# Substitutions in a helical minibinder against a Venturia AA1-like protein

The target was an AA1-like domain-containing protein from Venturia: MVSFTTLFATVAATASIVAASPFTRPDPPTTSACGGSNDEVLKITDFFSRKYDGINIATLGFNISATNGGELNFRCAPYDPAIDATAAQFEDKRVYFCAKDSSFSFSFENAANQLYLWQTIVTDTNILVGNGTIPNYCHAGGSSQTDMVCQQVADVNITMVQSA

The starting binder had 68 residues: GEVSEEEEEEMRLLTPEQRRFIREQREIVRKSMKSGSSGVEKLMKIYQESVEENFERMVARRREEQRQ

In silico complex, binder last:
């Protein structure tokens, strides 16, 4: 039996803690009534980006979740380990961690709306990689004449494959 | 391999947490990269370059902090 207060203490905690756990493998069986493989396909939802100059992404974020009933579900934002913080200014195509201590890293190519993902598998010393296009729609952001907000319009599944 | 005197000094500028981070990142990249041809190899090279860039940026920030 789990404590009801303990269950909610880390709602803001990202899945990066789970992926970094010594007993959590990239594909532990998350037994569910639906069955099937859940650790090689990730769902991307709620992608958001903002372009104050209408051209360059200044900030962005998105959700990564497991498919087929897994427990992985967290918000990814461009964490920069050199400053130990979310990057104040996003840089196109630069690789970021999704959060401090996250097993997930990403880069985003604005011109193609292409998301690239890396997932480090510490226990097996391996990296999974995947990529996909994020369909999004951009509209006026309201802070200036050039300000633009872009929002995801359809869920995307990204298949992660071994690098080796 | 040999670690240069300059790199040893740069590693000493980092915090223990930063040193562990860089060492772990380098090790997993080293083990995960194989000579072979695929689009995956290009993505892994990008990841490897990002690890080295982060190391260089961490060192540069620590040096600037010491100037202050």
């Amino acid at each position: 039996m789990v404590s009801f207060t303990t269950l909610f203490a880390t709602v803001a905690a990202t899945a990066s803690i789970v992926a970094a756990s010594p007993f959590t493998r990239p594909d532990p069986p998350t037994t569910s009534a639906c069955g099937g493989s859940n650790d090689e396909v990730l769902k991307i939802t709620d992608f958001f980006s903002r372009k104050y100059d209408g051209i360059n992404i200044a900030t962005l974020g998105f959700n990564i979740s497991a498919t087929n009933g897994g427990e992985l579900n967290f918000r990814c934002a461009p964490y920069d380990p050199a400053i130990d913080a979310t990057a104040a200014q996003f840089e196109d195509k630069r690789v970021y961690f999704c959060a401090k201590d996250s097993s997930f890293s990403f880069s985003f190519e604005n011109a193609a709306n292409q998301l690239y993902l890396w997932q480090t598998i510490v226990t097996d010393t391996n990296i999974l990689v995947g990529n996909g296009t994020i369909p999004n729609y951009c509209h006026a952001g309201g802070s200036s004449q050039t300000d633009m907000v872009c929002q995801q319009v359809a869920d995307v599944n990204i298949t992660m494959v071994q690098s080796a | 391999g040999e670690v240069s005197e300059e790199e040893e000094e740069e590693m000493r500028l980092l915090t223990p947490e930063q040193r562990r981070f860089i060492r772990e990142q380098r090790e997993i990249v080293r083990k995960s990269m194989k000579s072979g041809s695929s689009g995956v190899e290009k993505l892994m090279k990008i990841y490897q370059e990002s690890v080295e860039e982060n190391f260089e940026r961490m060192v540069a920030r620590r040096r600037e902090e010491q100037r202050q």

The site combined a strand surface, including target Tyr116, Trp118, Ile127 and Val129, with loops carrying Asp80, Pro81, Ala82, Arg94, Val95 and Phe97. The binder met it mainly through helices 2 and 3. All structures were modeled, so every effect on binding is a prediction rather than a measurement. Each variant was built from, and compared with, the incumbent, the best design up to that point.

## p.Gln25Arg/p.Arg57Gly

Binder Gln25, in helix 2, rested against target Phe97. Arg57, in helix 3, formed a salt bridge with target Asp80 and lay against Ala82 and the like-charged Arg94. The takeaway was that predicted binding deteriorated sharply.

Arg25 only grazed target Phe97 and Ser102, and Gly57 kept just a trace of contact with Ala82. Binder Ser32 and Tyr47 also lost contacts. Both helices probably sat less snugly, and the flexible glycine may have destabilized helix 3.

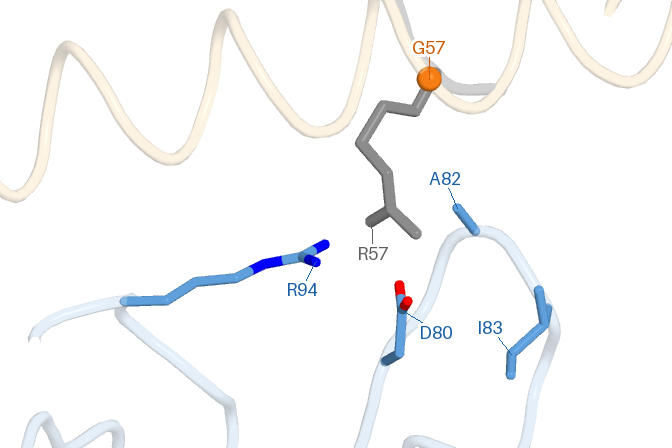
Binder p.Arg57Gly near target Asp80, Ala82 and Arg94, with the old side chain in gray, the new in orange and target residues in blue. The close-ups each come from a single predicted structure, whose polar contacts are dashed; the discussion ignores those that don't recur across predictions.

## p.Leu43Met/p.Asn54Ile

In helix 3, binder Leu43 lay against target Tyr116, Trp118 and Val129, with a backbone hydrogen bond to Trp118, while Asn54 touched Pro81. Against the incumbent, the variant was predicted to bind more strongly, and both substitutions were carried forward.

Met43 kept the leucine's contacts and reached target Gly130, and Ile54 added Ala82, although binder Tyr47 left target Val95. Flexible methionine may follow the strand surface better, and isoleucine plausibly suits the nonpolar loop. Their contributions were not separated.

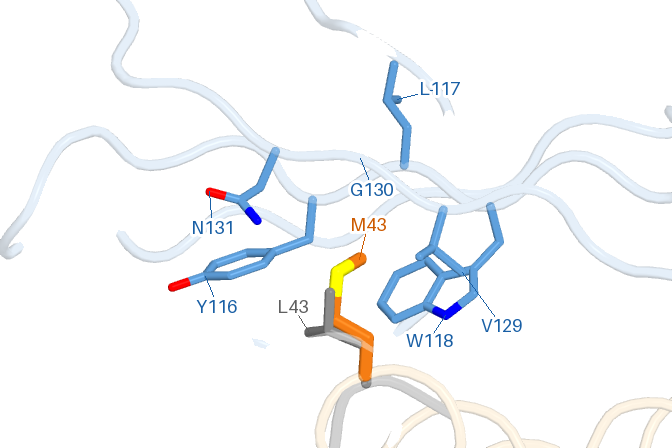
Binder p.Leu43Met with target Tyr116, Trp118, Val129 and Gly130.

## p.Ser32Ala/p.Glu53Asp

Binder Ser32, in helix 2, touched target Ile127, hydrogen-bonded to its backbone and made a backbone hydrogen bond to Ser163. Glu53, in helix 3, paired with target Arg94. In short, binding was likely unchanged in the model, and the incumbent stayed.

Ala32 lay against target Asn126 and Ile127, and the shorter Asp53 preserved the salt bridge. The serine's hydrogen bonds appeared dispensable.

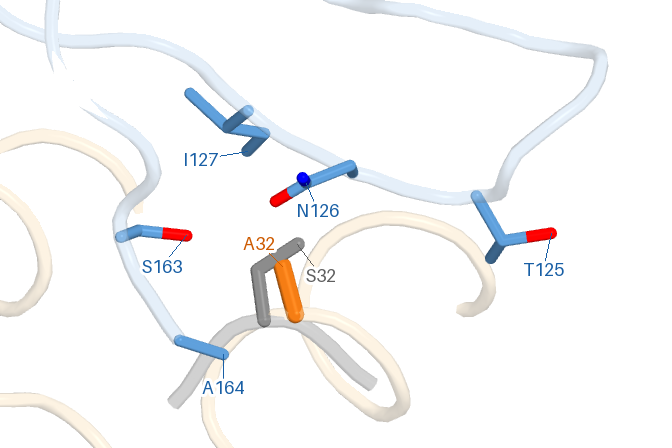
Binder p.Ser32Ala with target Asn126, Ile127 and Ser163.

## p.Glu17Asp/p.Arg57Lys

Binder Glu17, in helix 2, formed a salt bridge with target Lys100 close to the acidic Asp101, and Arg57 paired with Asp80. With these substitutions in place, predicted affinity held, and neither was kept.

Asp17 had no stable contact. Lys57 retained target Asp80 and Ala82, but binder Glu53 lost its bridge to Arg94. The two lost ion pairs may have been worth little because water competes for exposed charges.

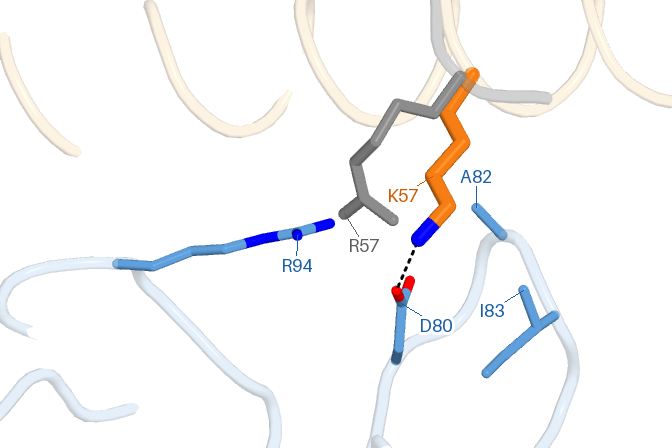
Binder p.Arg57Lys with target Asp80, Ala82 and Arg94.

## p.Tyr47Phe/p.Glu53Pro

Binder Tyr47, in helix 3, lay against target Trp118 and Ile127, and Glu53 paired with Arg94. The takeaway here was a large deterioration in computed binding.

Phe47 kept both contacts, whereas Pro53 made none, and binder Ile28 and Ser32 lost some of theirs. Proline cannot donate a helical backbone hydrogen bond, so distortion of helix 3 was the likelier cause, though the tyrosine's hydroxyl went at the same time.

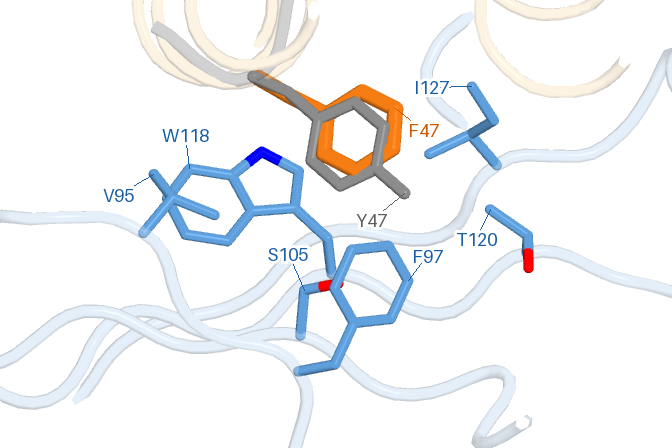
Binder p.Tyr47Phe with target Val95, Phe97, Trp118 and Ile127.

## p.Ser32Leu/p.Met58Ile

Binder Ser32 bonded to target Ile127 and Ser163, and Met58, in helix 3, covered Pro81 and Ala82. Relative to the incumbent, predicted binding was weaker.

Leu32 touched target Asn126 and Ile127, Ile58 kept only Ala82, and binder Ile28 parted from target Thr120. Leucine's bulk may have nudged helix 2 outward, or isoleucine may have been too short to cover the proline.

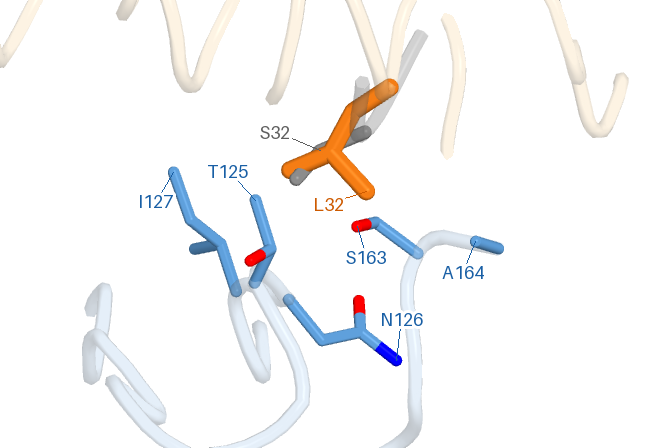
Binder p.Ser32Leu with target Asn126, Ile127 and Ser163.

## p.Phe21Tyr/p.Ile54Leu

Binder Phe21, in helix 2, contacted target Pro81 and Phe97, while Ile54 contacted Pro81 and Ala82. The short version was that the model pointed to worse binding.

Leu54 kept the same partners, but Tyr21 lost target Pro81. Contacts rearranged elsewhere, including loss of the bridge from binder Glu17 to target Lys100. An added hydroxyl may be awkward in this nonpolar patch, although the leucine could also have contributed.

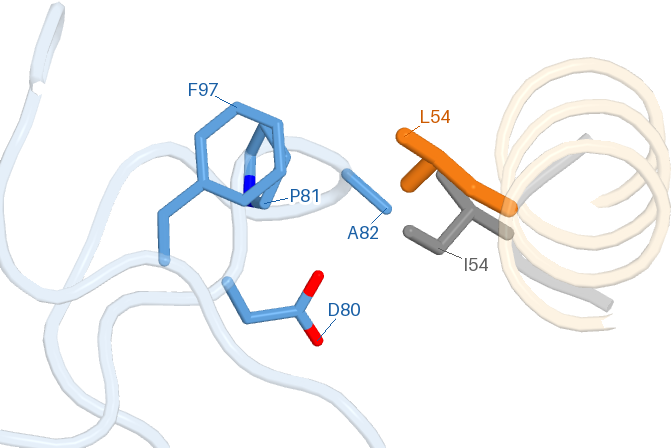
Binder p.Ile54Leu with target Pro81, Ala82 and Phe97.

## p.Glu53Arg/p.Arg57Ile

Binder Glu53 and Arg57 formed salt bridges with target Arg94 and Asp80, respectively. When both were replaced, predicted affinity stayed about level, and the incumbent remained.

Arg53 found a new partner in target Glu91 while lying against Arg94, and Ile57 touched only Ala82. Neither original bridge seemed essential, though the new one may have compensated.

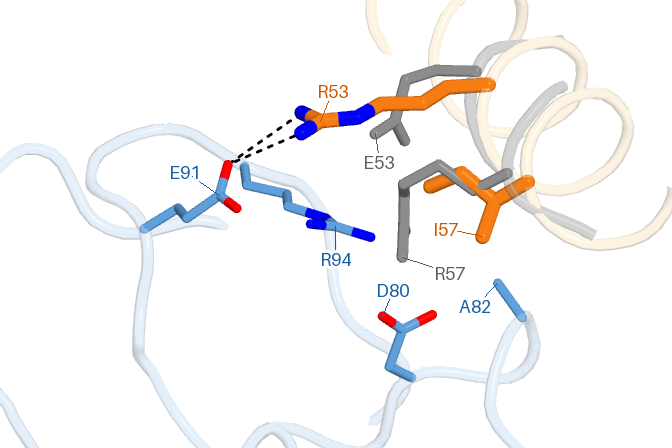
Binder p.Glu53Arg/p.Arg57Ile with target Asp80, Ala82, Glu91 and Arg94.

## p.Ile46Trp/p.Ser50Ile/p.Arg57Tyr

Along helix 3, binder Ile46 touched target Trp118, Ser50 touched Val95, and Arg57 engaged Asp80, Ala82 and Arg94. The takeaway was that modeled binding deteriorated greatly.

Trp46 spread across target Val95, Ser107, Tyr116 and Trp118, Ile50 stayed on Val95, and Tyr57 kept only Ala82. Touching more residues did not ensure a better fit: extra bulk one turn apart, at 46 and 50, may have crowded the surface around Val95.

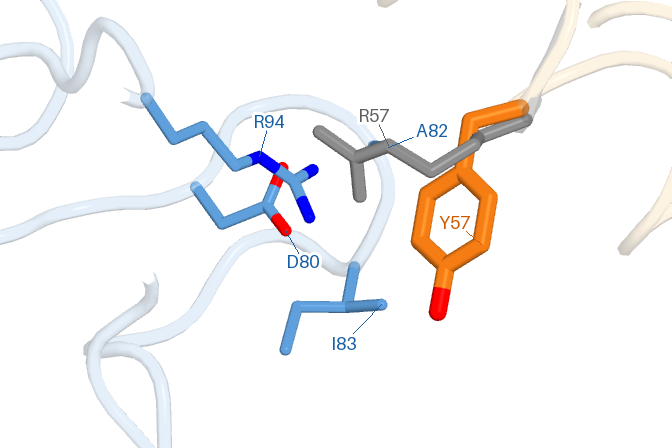
Binder p.Arg57Tyr with target Asp80, Ala82 and Arg94.

## p.Ser32Asp/p.Lys34Thr/p.Met58Ser

Binder Ser32 engaged target Ile127 and Ser163, Lys34 in the same helix brushed Ser163, and Met58 covered Pro81 and Ala82. The variant was computed to bind more weakly than the incumbent.

Asp32 hydrogen-bonded to target Ser163 but left Ile127, Thr34 had no lasting contact, and Ser58 lost Pro81. A charge near a hydrophobic residue and reduced cover of the proline were both plausible costs.

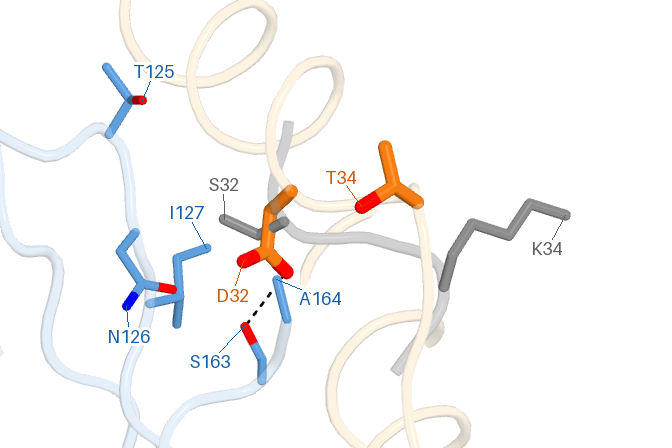
Binder p.Ser32Asp/p.Lys34Thr with target Ile127, Ser163 and Ala164.

## p.Gly36Ser/p.Ser50Gly

Binder Gly36, in the loop between helices 2 and 3, had no consistent target contact, and Ser50 lay against Val95. In short, better binding was predicted, and this variant became the incumbent.

Ser36 merely brushed target Ser163, and Gly50 scarcely met Val95. Elsewhere, binder Met43 reached target Asn131, while Ser32 stopped packing against Ile127 and bonded to Ser163 through its side chain. The new residues' own contacts did not explain the gain, although removing a side chain at 50 may have let helix 3 settle.

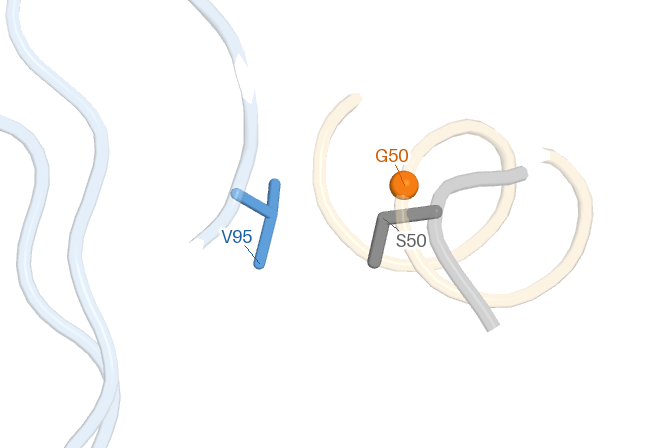
Binder p.Ser50Gly beside target Val95.

## p.Tyr47Glu/p.Glu53Gln/p.Arg61Phe

Binder Tyr47 lay against target Trp118 and Ile127, and Glu53 paired with Arg94. Arg61, farther along helix 3, touched target Ile83 and hydrogen-bonded to the Ala82 backbone. With all three replaced, predicted affinity fell steeply.

The complex could not be modeled reliably, so no new contacts could be assigned. Placing a carboxylate against hydrophobic side chains was the most plausible problem, but it was not tested alone.

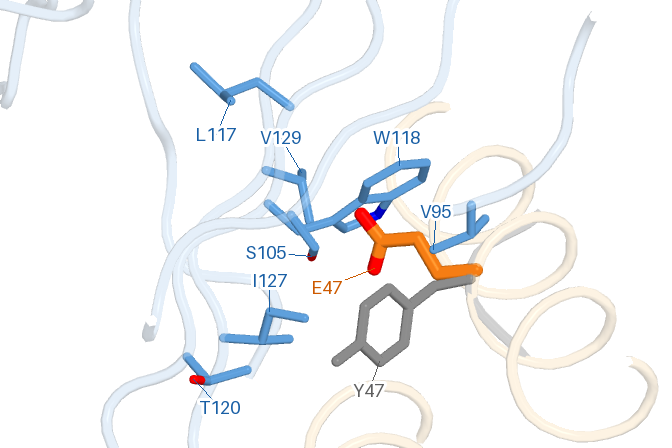
Binder p.Tyr47Glu, laid onto the incumbent's pose, with target Val95, Trp118 and Ile127.

## p.Ile46Met/p.Glu53Asp

Binder Ile46 now contacted target Tyr116 and Trp118, and Glu53 still paired with Arg94. The takeaway was that predicted binding held steady, leaving the incumbent in place.

Met46 kept both aromatic partners and Asp53 kept the salt bridge. Similar chemistry apparently did the same job at each position.

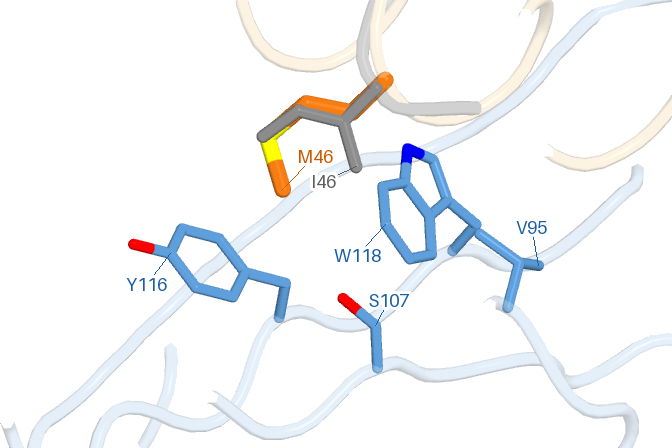
Binder p.Ile46Met with target Tyr116 and Trp118.

## p.Phe21Tyr/p.Met44Val/p.Arg57His

Binder Phe21 contacted target Pro81 and Phe97, Met44 in helix 3 spanned Ile127 and Ser163, and Arg57 paired with Asp80. Compared with the incumbent, modeled binding was weaker.

The binder shifted on the target. Tyr21 kept both partners and His57 hydrogen-bonded to target Asp80 and Arg94, but Val44 only skimmed Trp118, Val129 and Ser163. Binder Met43 and Arg61 each lost a contact. Valine was probably too short to replace methionine, though Tyr21 had also appeared in an earlier weaker variant.

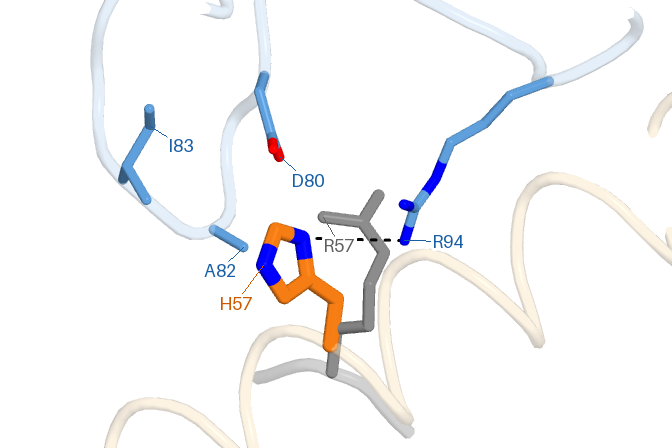
Binder p.Arg57His with target Asp80, Ala82 and Arg94.

## p.Tyr47Trp/p.Glu53Trp

Binder Tyr47 contacted target Trp118 and Ile127, and Glu53 lay against Arg94 in a salt bridge. The short version was a prediction of worse binding.

Trp47 added target Thr120 and a hydrogen bond to Ser105. Trp53 lay against target Glu91 and Arg94, while binder Arg57 moved off Arg94. The contacts offered no clear explanation, but two large rings may have been hard to accommodate.

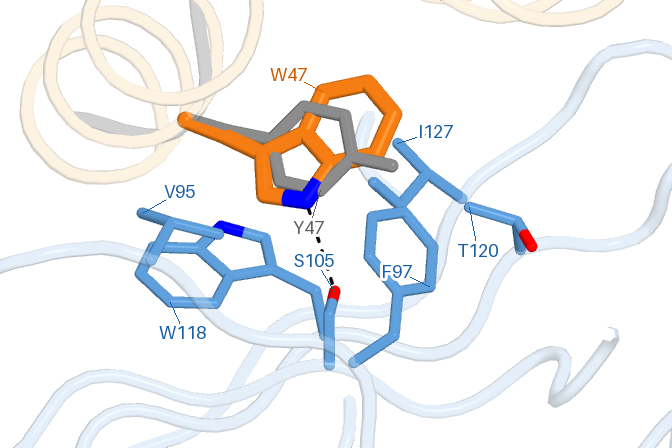
Binder p.Tyr47Trp with target Ser105, Trp118, Thr120 and Ile127.

## p.Glu17Gln/p.Glu53Ile

Binder Glu17 and Glu53 paired with target Lys100 and Arg94, respectively. With both charges removed, computed affinity held, and the incumbent was retained.

Gln17 made no persistent contact and Ile53 only brushed target Arg94. Binder Arg57 left target Asp80 and Ala82 to pair with Glu91. These ion pairs again looked expendable or interchangeable.

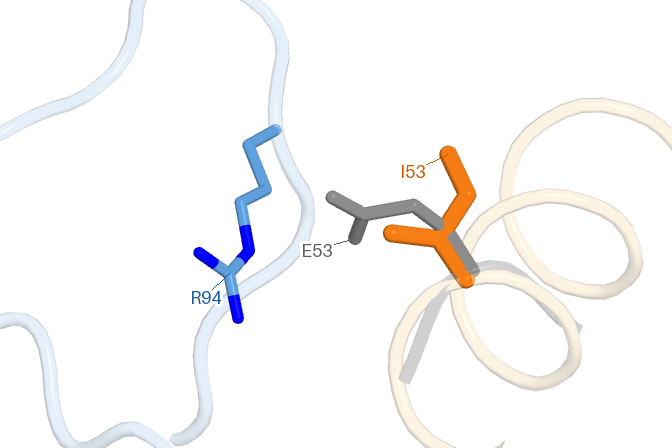
Binder p.Glu53Ile beside target Arg94.

## p.Ile28Ala/p.Lys31Val/p.Ser32Ala

In helix 2, binder Ile28 contacted target Thr120, Thr125 and Ile127, Lys31 touched Thr125, and Ser32 hydrogen-bonded to Ser163. The takeaway was that predicted binding improved, and all three substitutions were carried forward.

Both alanines rested on target Ile127, Val31 only grazed Thr125, and binder Gln25 regained contact with target Phe97. Smaller side chains may have let the helix lie closer, and alanine also favors helix formation. Ala32 had brought no gain in an earlier pairing, so it may not have been the driver.

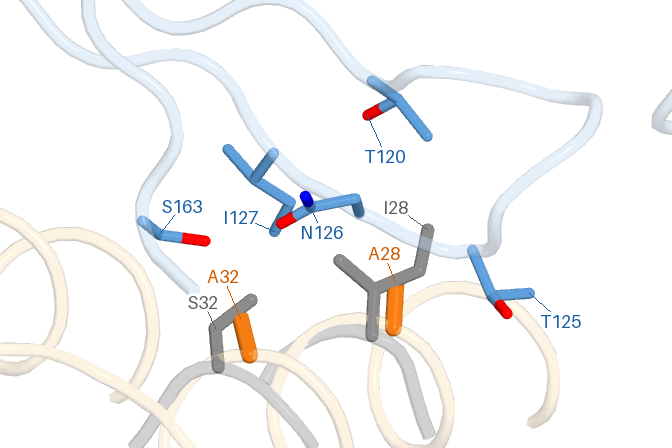
Binder p.Ile28Ala/p.Ser32Ala with target Thr120, Thr125, Ile127 and Ser163.

## p.Glu41Arg/p.Tyr47Met

Binder Glu41, early in helix 3, had no regular target contact, whereas Tyr47 now reached Val95, Phe97, Trp118 and Ile127. Predicted binding was equivalent to the incumbent's, and neither substitution was adopted.

Arg41 likewise found no partner, and Met47 kept only target Trp118. Binder Ser36 gained a hydrogen bond to the target Ser163 backbone, which may have offset some lost packing. An aromatic ring at 47 was apparently not required.

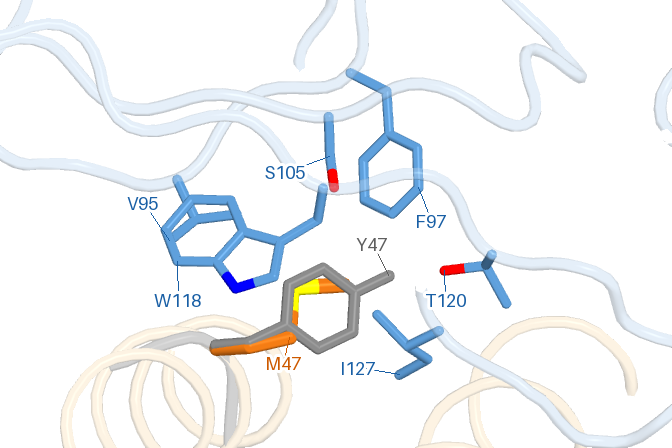
Binder p.Tyr47Met with target Val95, Phe97, Trp118 and Ile127.

## p.Tyr47His/p.Arg61Ala

Binder Tyr47 contacted target Val95, Phe97, Trp118 and Ile127, while Arg61 engaged Ile83 and the Ala82 backbone. In short, the model suggested no change in binding, and the incumbent stood.

His47 kept target Trp118 and hydrogen-bonded to Ser105, and Ala61 lost touch with the target. Binder Glu24 and Ile54 gained contacts with target Val122 and Phe97, respectively, perhaps making up the difference.

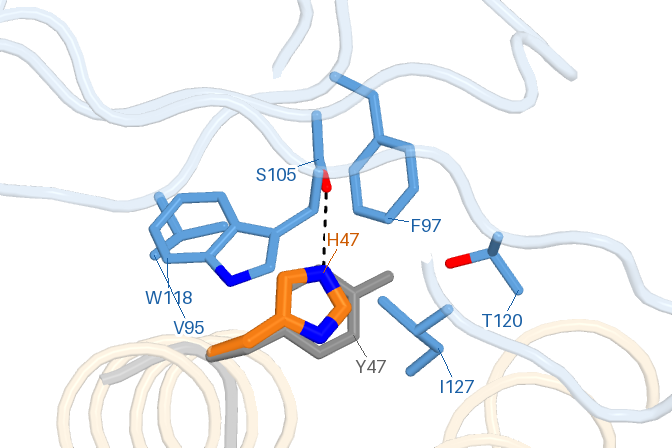
Binder p.Tyr47His with target Phe97, Ser105, Trp118 and Ile127.

## The final design and the target's preferences

The best design carried p.Ile28Ala/p.Lys31Val/p.Ser32Ala/p.Gly36Ser/p.Leu43Met/p.Ser50Gly/p.Asn54Ile. Its interface was modeled with confidence, and it was predicted to bind far better than the starting binder.

Final sequence: GEVSEEEEEEMRLLTPEQRRFIREQREAVRVAMKSSSSGVEKMMKIYQEGVEEIFERMVARRREEQRQ

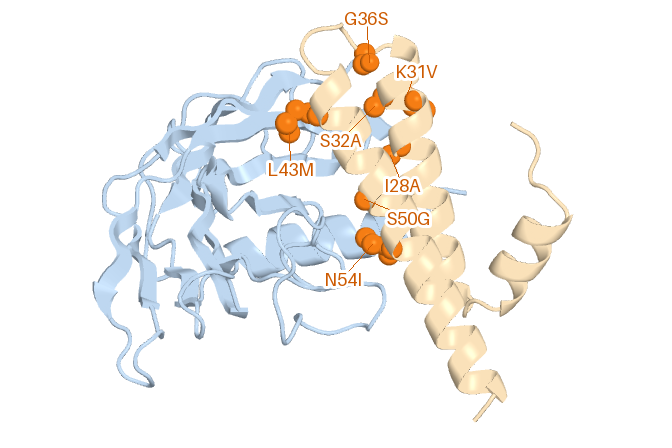
The final complex, with the target in pale blue, the binder in pale orange and side chains that differ from the start as orange spheres.

The predictions favored hydrophobic cover of two target regions, with the caveat that substitutions were always tested in groups. On the strands around target Tyr116, Trp118, Ile127 and Val129, the favored binder had methionines at 43 and 44, isoleucine or methionine at 46, and the unvaried Val40. Position 47 needed a mostly uncharged side chain of moderate size against Trp118, with tyrosine, methionine and histidine all serving. Over the target loops at Pro81, Ala82 and Phe97, binder Phe21, Ile54 and Met58 supplied nonpolar packing, supported by Gln25.

Small residues were favored where the helices approached the target: alanines at binder 28 and 32 against Ile127, and glycine at 50 opposite Val95. The polar contacts from binder 17, 53, 57 and 61 could be lost or exchanged with little predicted cost.

The predictions argued against proline at 53, glycine at 57, acidic residues at 32 or 47, and added bulk at 32, 46, 47 or 50. Tyrosine at 21 and shorter side chains at 44 or 58 also appeared only in variants predicted to bind more weakly.